Side-chain requirements of a minibinder for a PaeR7I family endonuclease

The starting design is a 72-residue minibinder directed at a PaeR7I family type II restriction endonuclease from Rhodanobacter.

Target sequence: MLVVHEKRLLGVFEFKSQVGSFGNNFNNRSEEVIGSAADLWVAHHHGAYGGLPRSRSEVREYSSALLNPVIQSDPRPPFLAWLMLLEECDASMRSVRCDEPHFPVFEEFRDASYARRYQILCERLVERQLYSAAALELTPTGKDTHRALSKATSLRNMFSEFAGRILAAVQGA

Starting design: GLELIFAFAGRDFTAEQDDDGKWTLYEYAFTSPNETAEDLDGTPIAEFETPDEFLTVLIRIRNEARAEAEAQ

Modelled complex:
Amino acid sequence: MLVVHEKRLLGVFEFKSQVGSFGNNFNNRSEEVIGSAADLWVAHHHGAYGGLPRSRSEVREYSSALLNPVIQSDPRPPFLAWLMLLEECDASMRSVRCDEPHFPVFEEFRDASYARRYQILCERLVERQLYSAAALELTPTGKDTHRALSKATSLRNMFSEFAGRILAAVQGA
Amino acid sequence: GLELIFAFAGRDFTAEQDDDGKWTLYEYAFTSPNETAEDLDGTPIAEFETPDEFLTVLIRIRNEARAEAEAQ
Repeated sequence: MLVVHEKRLLGVFEFKSQVGSFGNNFNNRSEEVIGSAADLWVAHHHGAYGGLPRSRSEVREYSSALLNPVIQSDPRPPFLAWLMLLEECDASMRSVRCDEPHFPVFEEFRDASYARRYQILCERLVERQLYSAAALELTPTGKDTHRALSKATSLRNMFSEFAGRILAAVQGA
Repeated sequence: GLELIFAFAGRDFTAEQDDDGKWTLYEYAFTSPNETAEDLDGTPIAEFETPDEFLTVLIRIRNEARAEAEAQ
């Protein structure tokens, strides 16, 4: 999602959804989120915000040329956000044995649920300054409700941080 | 104001905020690669004021796409 104010790109939000198949997709999601951040930072460095990052099929869908806005060059990097909508069910919430940890720096992945693994991923993306904010929202099966596991990885925290960026950008104009 | 521009669950959207802080979500039904947002008016499909309300709209869109796929 692009957030634009008077042809200025203020934010880029990636929305990911995971419904079932949690094991096969976690490593792919982790690789894709890092690749998407790198593609956006390269585009910013070259002043090429007219094209979106295209690291994944969902990112291609997001960057449809039919909705491609005219965006002015800006030396300031946009707010980069990543949101995971994770199905809340037994399969996503139960402990999952990790036979071979792929991320030794993330010792907390061992026997963590997929919900906990995505929460840790969001925390590390912000800690390592790859994203301005990252959120995990659990979505119970068959409902239109959501909840966060913590304030730090919540939708509300992500948009509160972004609101501060919007305020600074508008006042600076 | 602020403009949101995105694709989600195979559908294309914009959203615009009015002077009262209310958002309207518009959907675009492109029928060919030669059509653009300049060639079509968006159809208003939802209104929201808060991030929580926006996320509820996105969850409904995802659930609709899942239900449609399961019916086929």

The binder meets the target mainly through its first strand and a helix. In the strand, E3 and I5 form backbone hydrogen bonds with target V4 and L2, while L4, F6 and F8 cover target M1, V3 and F15. The helix lays hydrophobic side chains against target F15, L85, L155 and F159, and its D52, R60 and R66 form salt bridges with target R156, D144 and E87, respectively.

All structures and binding effects here are computed estimates that await experimental confirmation. Each step modifies the template, meaning the best design so far.

Step 1. E35I+D52Y changes a loop glutamate that grazes target L66 and a helix aspartate that rests on target H146 and pairs with R156. Applied to the starting design, it yields a much looser predicted binder and is discarded. The complex can no longer be modelled reliably. Loss of the salt bridge is a plausible cause, although the edits are not separated.

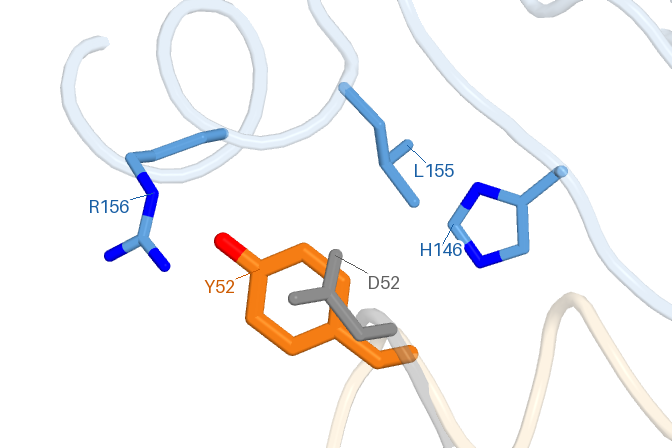
D52Y beside target H146, L155 and R156, with the old side chain gray, the new one orange and target residues blue. The close-ups each come from a single predicted structure, whose polar contacts are dashed; a bond that most other predictions lack is treated as absent in the text.

Step 2. F54L+I59V shrinks two helix residues, the first lying against target M1 and F15, the second against T139, D144 and H146. Judged against the template, it confers essentially no change in predicted binding and is not adopted. L54 only brushes target M1 and V59 leaves H146, but binder D52 and N63 gain hydrogen bonds to target H146 and D144, which may offset the lost packing.

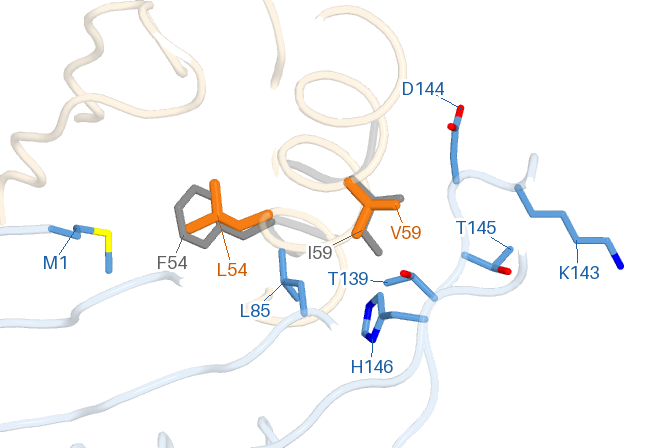
I59V and F54L with target residues including M1, T139, D144 and H146.

Step 3. F6M+E49V replaces a strand phenylalanine resting on target M1 and a loop glutamate with no lasting target contact. If these edits are made, binding is predicted to be better, and the variant becomes the template. M6 reaches both target M1 and F15, and binder F54 gains target F159, although R62 loses its packing against target T139. Flexible methionine may fit this hydrophobic patch better than a rigid ring, but E49V could also contribute.

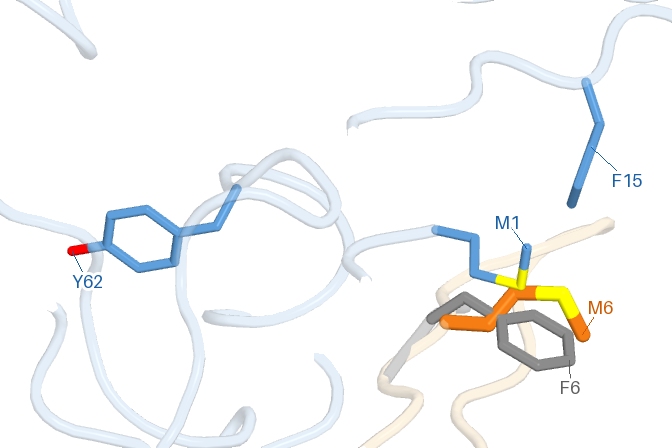
F6M with target M1, F15 and Y62.

Step 4. G1S+E3Y+E35W alters the terminal glycine, which skims target V4, H5 and E6, the strand residue paired with target V4, and a loop residue now clear of the target. The combination yields a much looser predicted binder and is dropped. Y3 keeps the backbone bond and binder L2 gains target I166, but the binder shifts position. The contacts do not explain so large a loss.

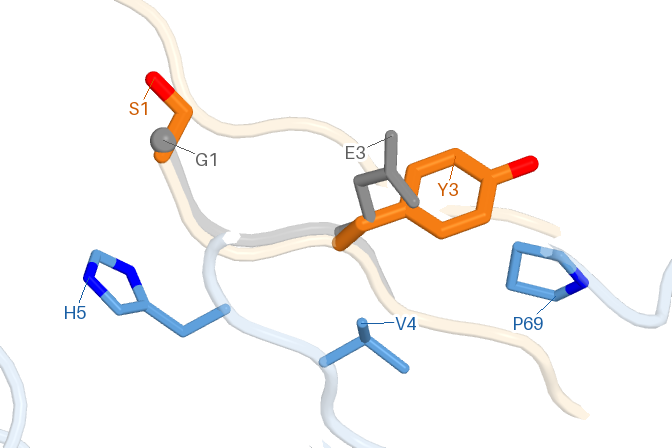
E3Y and G1S near target V4, H5 and P69.

Step 5. E38T+L55W changes a loop residue grazing target N68 and a helix leucine seated among target L85, E137, H146 and L155. Relative to the template, it confers greatly diminished predicted binding and is rejected. W55 lies instead against target F15, L83, L155 and F159, the pose moves, and binder F54 loses target F15 and F159. The bulky indole probably displaces its neighbour from that surface.

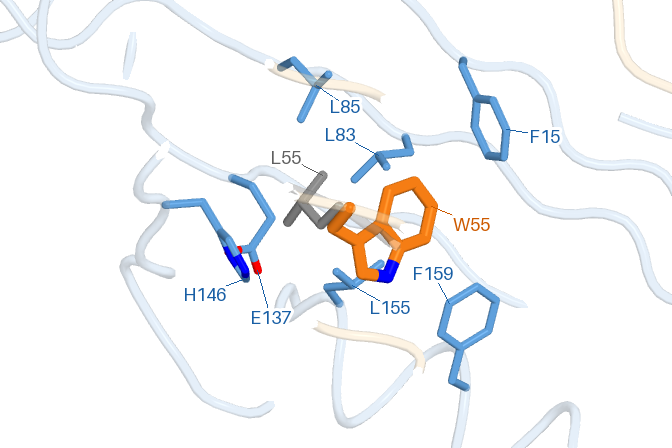
L55W among target F15, L83, L85, E137, H146, L155 and F159.

Step 6. L2I+F30L+L58V involves binder L2, against target H5, F30, which lacks a stable contact in this template, and L58, against target F15. With these edits, binding is expected to be comparable, and the template stands. In a shifted pose, I2 adds target I166, L30 meets target A65 and L66, and V58 retains F15. These hydrophobic exchanges appear tolerated together, though the added contacts bring no net benefit.

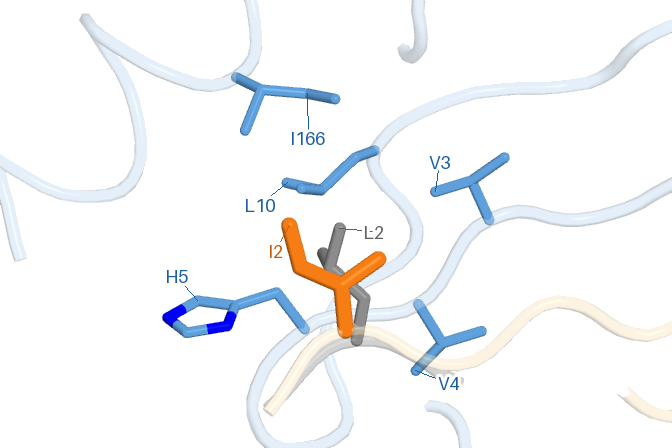
L2I with target V3, V4, H5, L10 and I166.

Step 7. L4I+E35L changes the strand leucine covering target M1 and V3, along with the unengaged loop glutamate. It yields a looser predicted binder and is not kept. I4 holds M1 but loses V3, L35 finds no partner, and the binder moves. Branching nearer the backbone may prevent isoleucine from spanning the same surface.

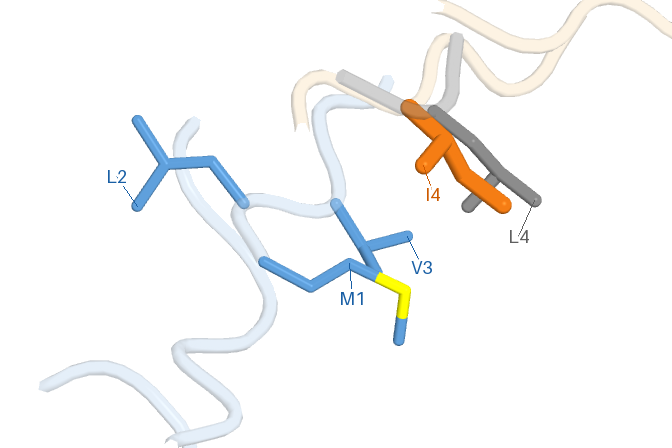
L4I beside target M1, L2 and V3.

Step 8. L4R+R62K replaces the same leucine and the helix arginine that hydrogen-bonds to target S17 and T139 and lies along V19. Judged against the template, it confers greatly diminished predicted binding and is discarded. No dependable placement emerges, so the new contacts are unknown. A charge is probably unwelcome beside target M1 and V3, and lysine may not reproduce the hydrogen bonds of a guanidinium group.

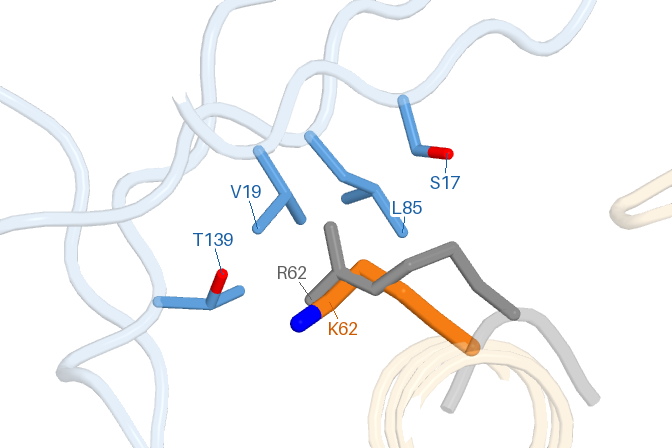
R62K with target S17, V19, L85 and T139.

Step 9. G1Y+E38A changes two peripheral residues, one lightly touching target V4, H5 and E6, the other target N68. If it is made, binding is predicted to be far poorer, so the template stays. Y1 keeps the same faint contacts and A38 loses touch with N68, differences too small to account for the result.

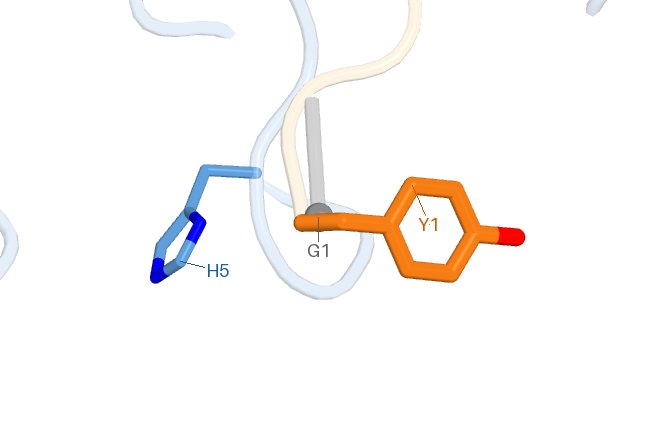
G1Y near target H5.

Step 10. F30I+R62L alters the unengaged loop phenylalanine and the arginine bonded to target S17 and T139. It yields a looser binder in the model and is set aside. The pose shifts, with I30 against target L66 and L62 against target S17 and L85. A leucine side chain cannot form hydrogen bonds, and the new packing presumably fails to make up for them.

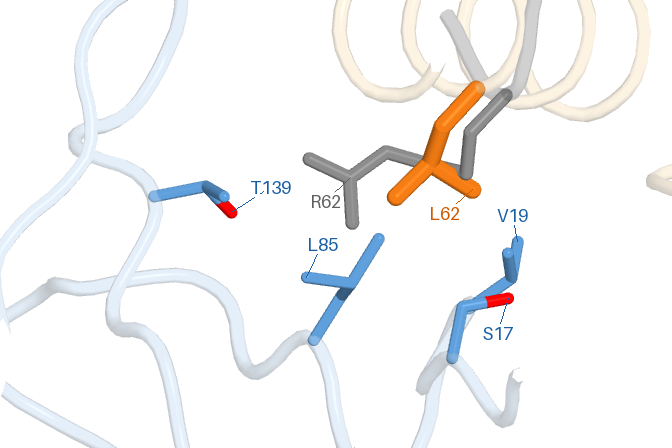
R62L with target S17, V19, L85 and T139.

Step 11. T56R+N63R replaces a helix threonine resting on target D144 and an asparagine bonded to the backbone of target K143. Compared with the template, it confers diminished predicted binding and is dropped. R63 forms a salt bridge with D144 but gives up the backbone bond, R56 only grazes D144, and binder F54 loses target M1. The close fit of short polar residues may matter more here than added charge complementarity.

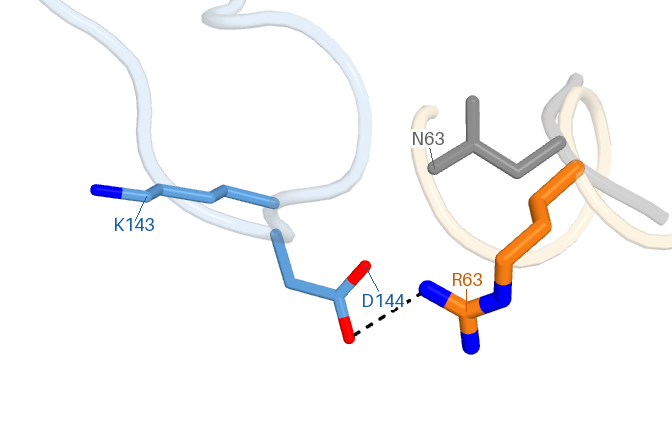
N63R beside target K143 and D144.

Step 12. E35G+A37E changes two loop residues, neither in persistent contact with the target in this template. With these edits, binding is expected to be poorer, and they are not retained. The new residues make no lasting contact either. The interface thus offers no explanation, though altered loop flexibility is possible.

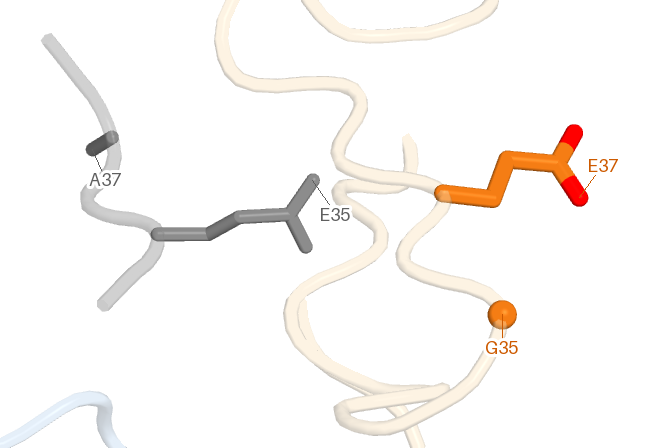
A37E and E35G, with the old binder laid onto the new pose and no target residue near enough to draw.

Step 13. M6Y+D52I+R62F replaces the methionine on target M1 and F15, the aspartate paired with target R156, and the arginine bonded to target S17 and T139. It yields a much looser predicted binder and is rejected. The binder cannot be placed with confidence. Hydrophobic residues at 52 and 62 would forfeit both sets of polar interactions, though the share of each edit is unknown.

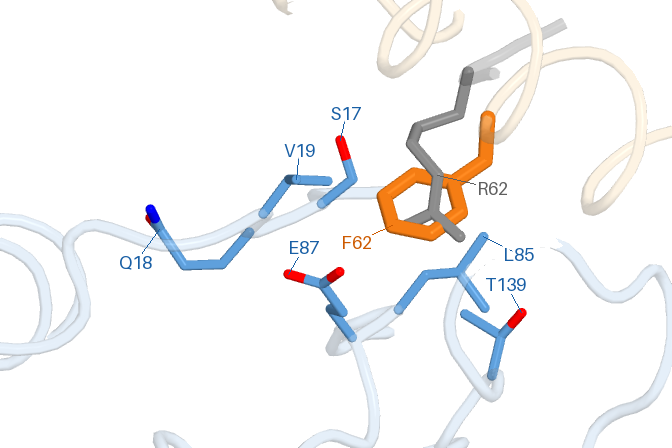
R62F among target S17, Q18, V19, L85, E87 and T139.

Step 14. F8I+F30W changes a strand phenylalanine lying on target F15 and the unengaged one in the loop. Against the template, it confers greatly diminished predicted binding and is discarded. W30 reaches target S63 and L66, but both I8 and binder M6 lose target F15. Coverage of that aromatic ring seems to be worth more than extra loop contact.

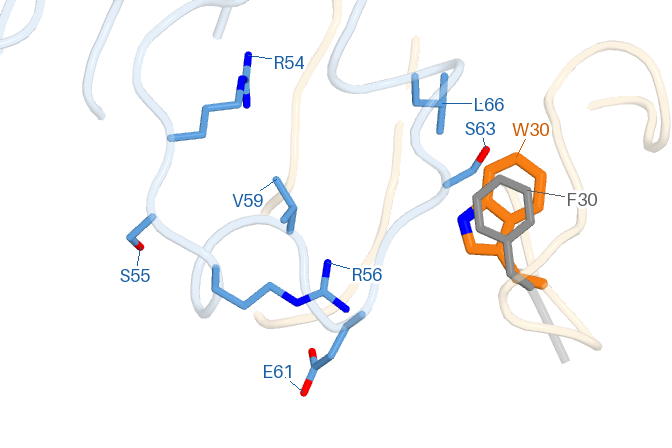
F30W with target residues including E61, S63 and L66.

Step 15. E3L+P51L+N63Q alters the strand residue paired with target V4, the helix proline on target F159, and the asparagine bonded to target K143. If it is made, binding is predicted to be far poorer, and the template is unchanged. L3 keeps its backbone bond and L51 adds target L155, but the pose moves, Q63 disengages and binder F54 loses F159. Leucine may crowd F54, and glutamine may be too long for the bond to K143.

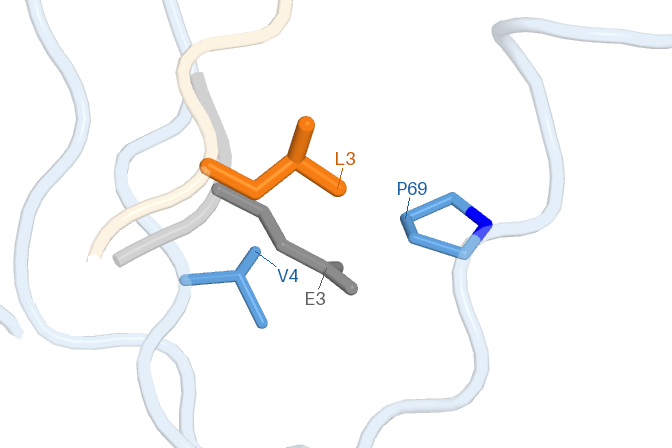
E3L near target V4 and P69.

Step 16. L55G+R66E removes the side chain seated among target L85, E137, H146 and L155, and reverses the charge of an arginine that touches target V19 and pairs with E87. It yields a tighter predicted binder, which becomes the template. G55 merely skims H146 and L155, and E66 keeps V19 without the salt bridge. Binder D52 gains a backbone hydrogen bond to target H146, and L2 and Y28 gain target I166 and L66, while F54 loses target M1. Less bulk at 55 may let the helix settle, consistent with the loss seen alongside tryptophan, but neither edit is tested alone.

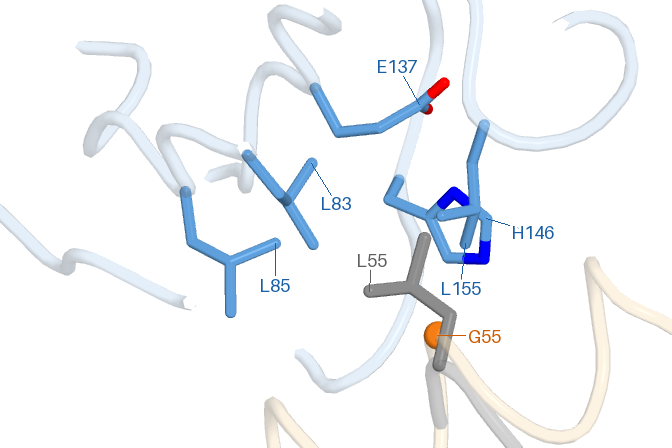
L55G with target L83, L85, E137, H146 and L155.

Step 17. G1S+I5V+I59V changes the glycine skimming target V4, H5 and E6, the strand isoleucine paired with target L2 and touching L67, and the helix isoleucine on target T139, D144 and H146. Judged against the template, it confers improved predicted binding and is adopted. S1 remains peripheral, V5 keeps its backbone bond while resting on target L2 and P69, and V59 adds target L85. Binder T56, R62 and N63 gain hydrogen bonds to target H146, L85 and D144, although R60 loses its salt bridge. The smaller valines may allow closer seating. Since I59V earlier accompanies no change and G1S a large loss, the benefit may rest on I5V or on context.

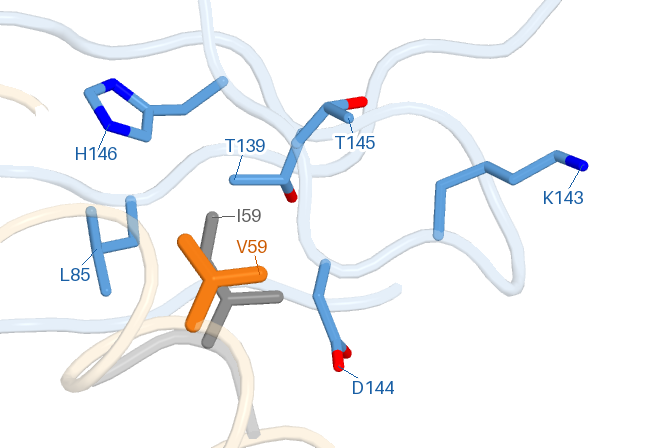
I59V with target L85, T139 and K143 through H146.

The best design is the product of step 17 and carries G1S+I5V+F6M+E49V+L55G+I59V+R66E. It is predicted to bind far better than the starting design, and its interface is modelled with confidence.

Final design: SLELVMAFAGRDFTAEQDDDGKWTLYEYAFTSPNETAEDLDGTPIAEFVTPDEFGTVLVRIRNEAEAEAEAQ

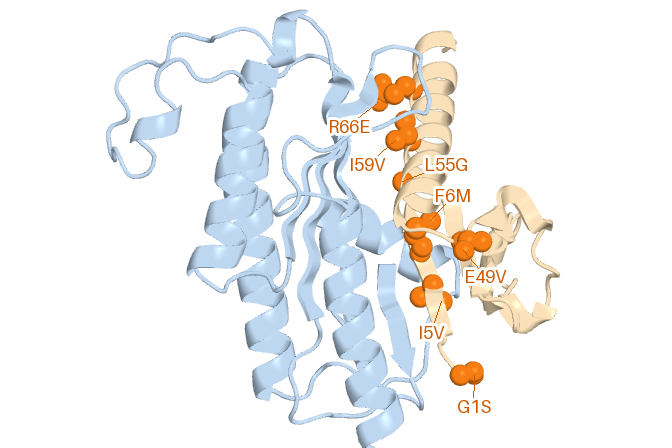
The final complex, with the target pale blue, the binder pale orange and side chains that differ from the start as orange spheres.

For this target, the predictions favor a binder strand that pairs through positions 3 and 5 with target V4 and L2, together with hydrophobic cover for target M1, V3, F15 and F159. Binder L4, M6, F8, P51, F54 and L58 supply that cover. Along the helix they favor aspartate at 52 for target R156 and H146, arginine at 62 for target S17 and T139, and short polar residues at 56 and 63 for the target loop from K143 to H146. Small residues appear to help the fit, with glycine at 55 and valine at 5 and 59.

Because every step combines edits, these preferences are inferences. The predictions argue against added bulk at 51 or 55, charge or beta branching at 4, loss of the ring at 8, and replacement of D52, R62 or N63. Every step altering binder E3, E35 or E38 also lowers predicted binding, so even side chains with little target contact should not be assumed free to change.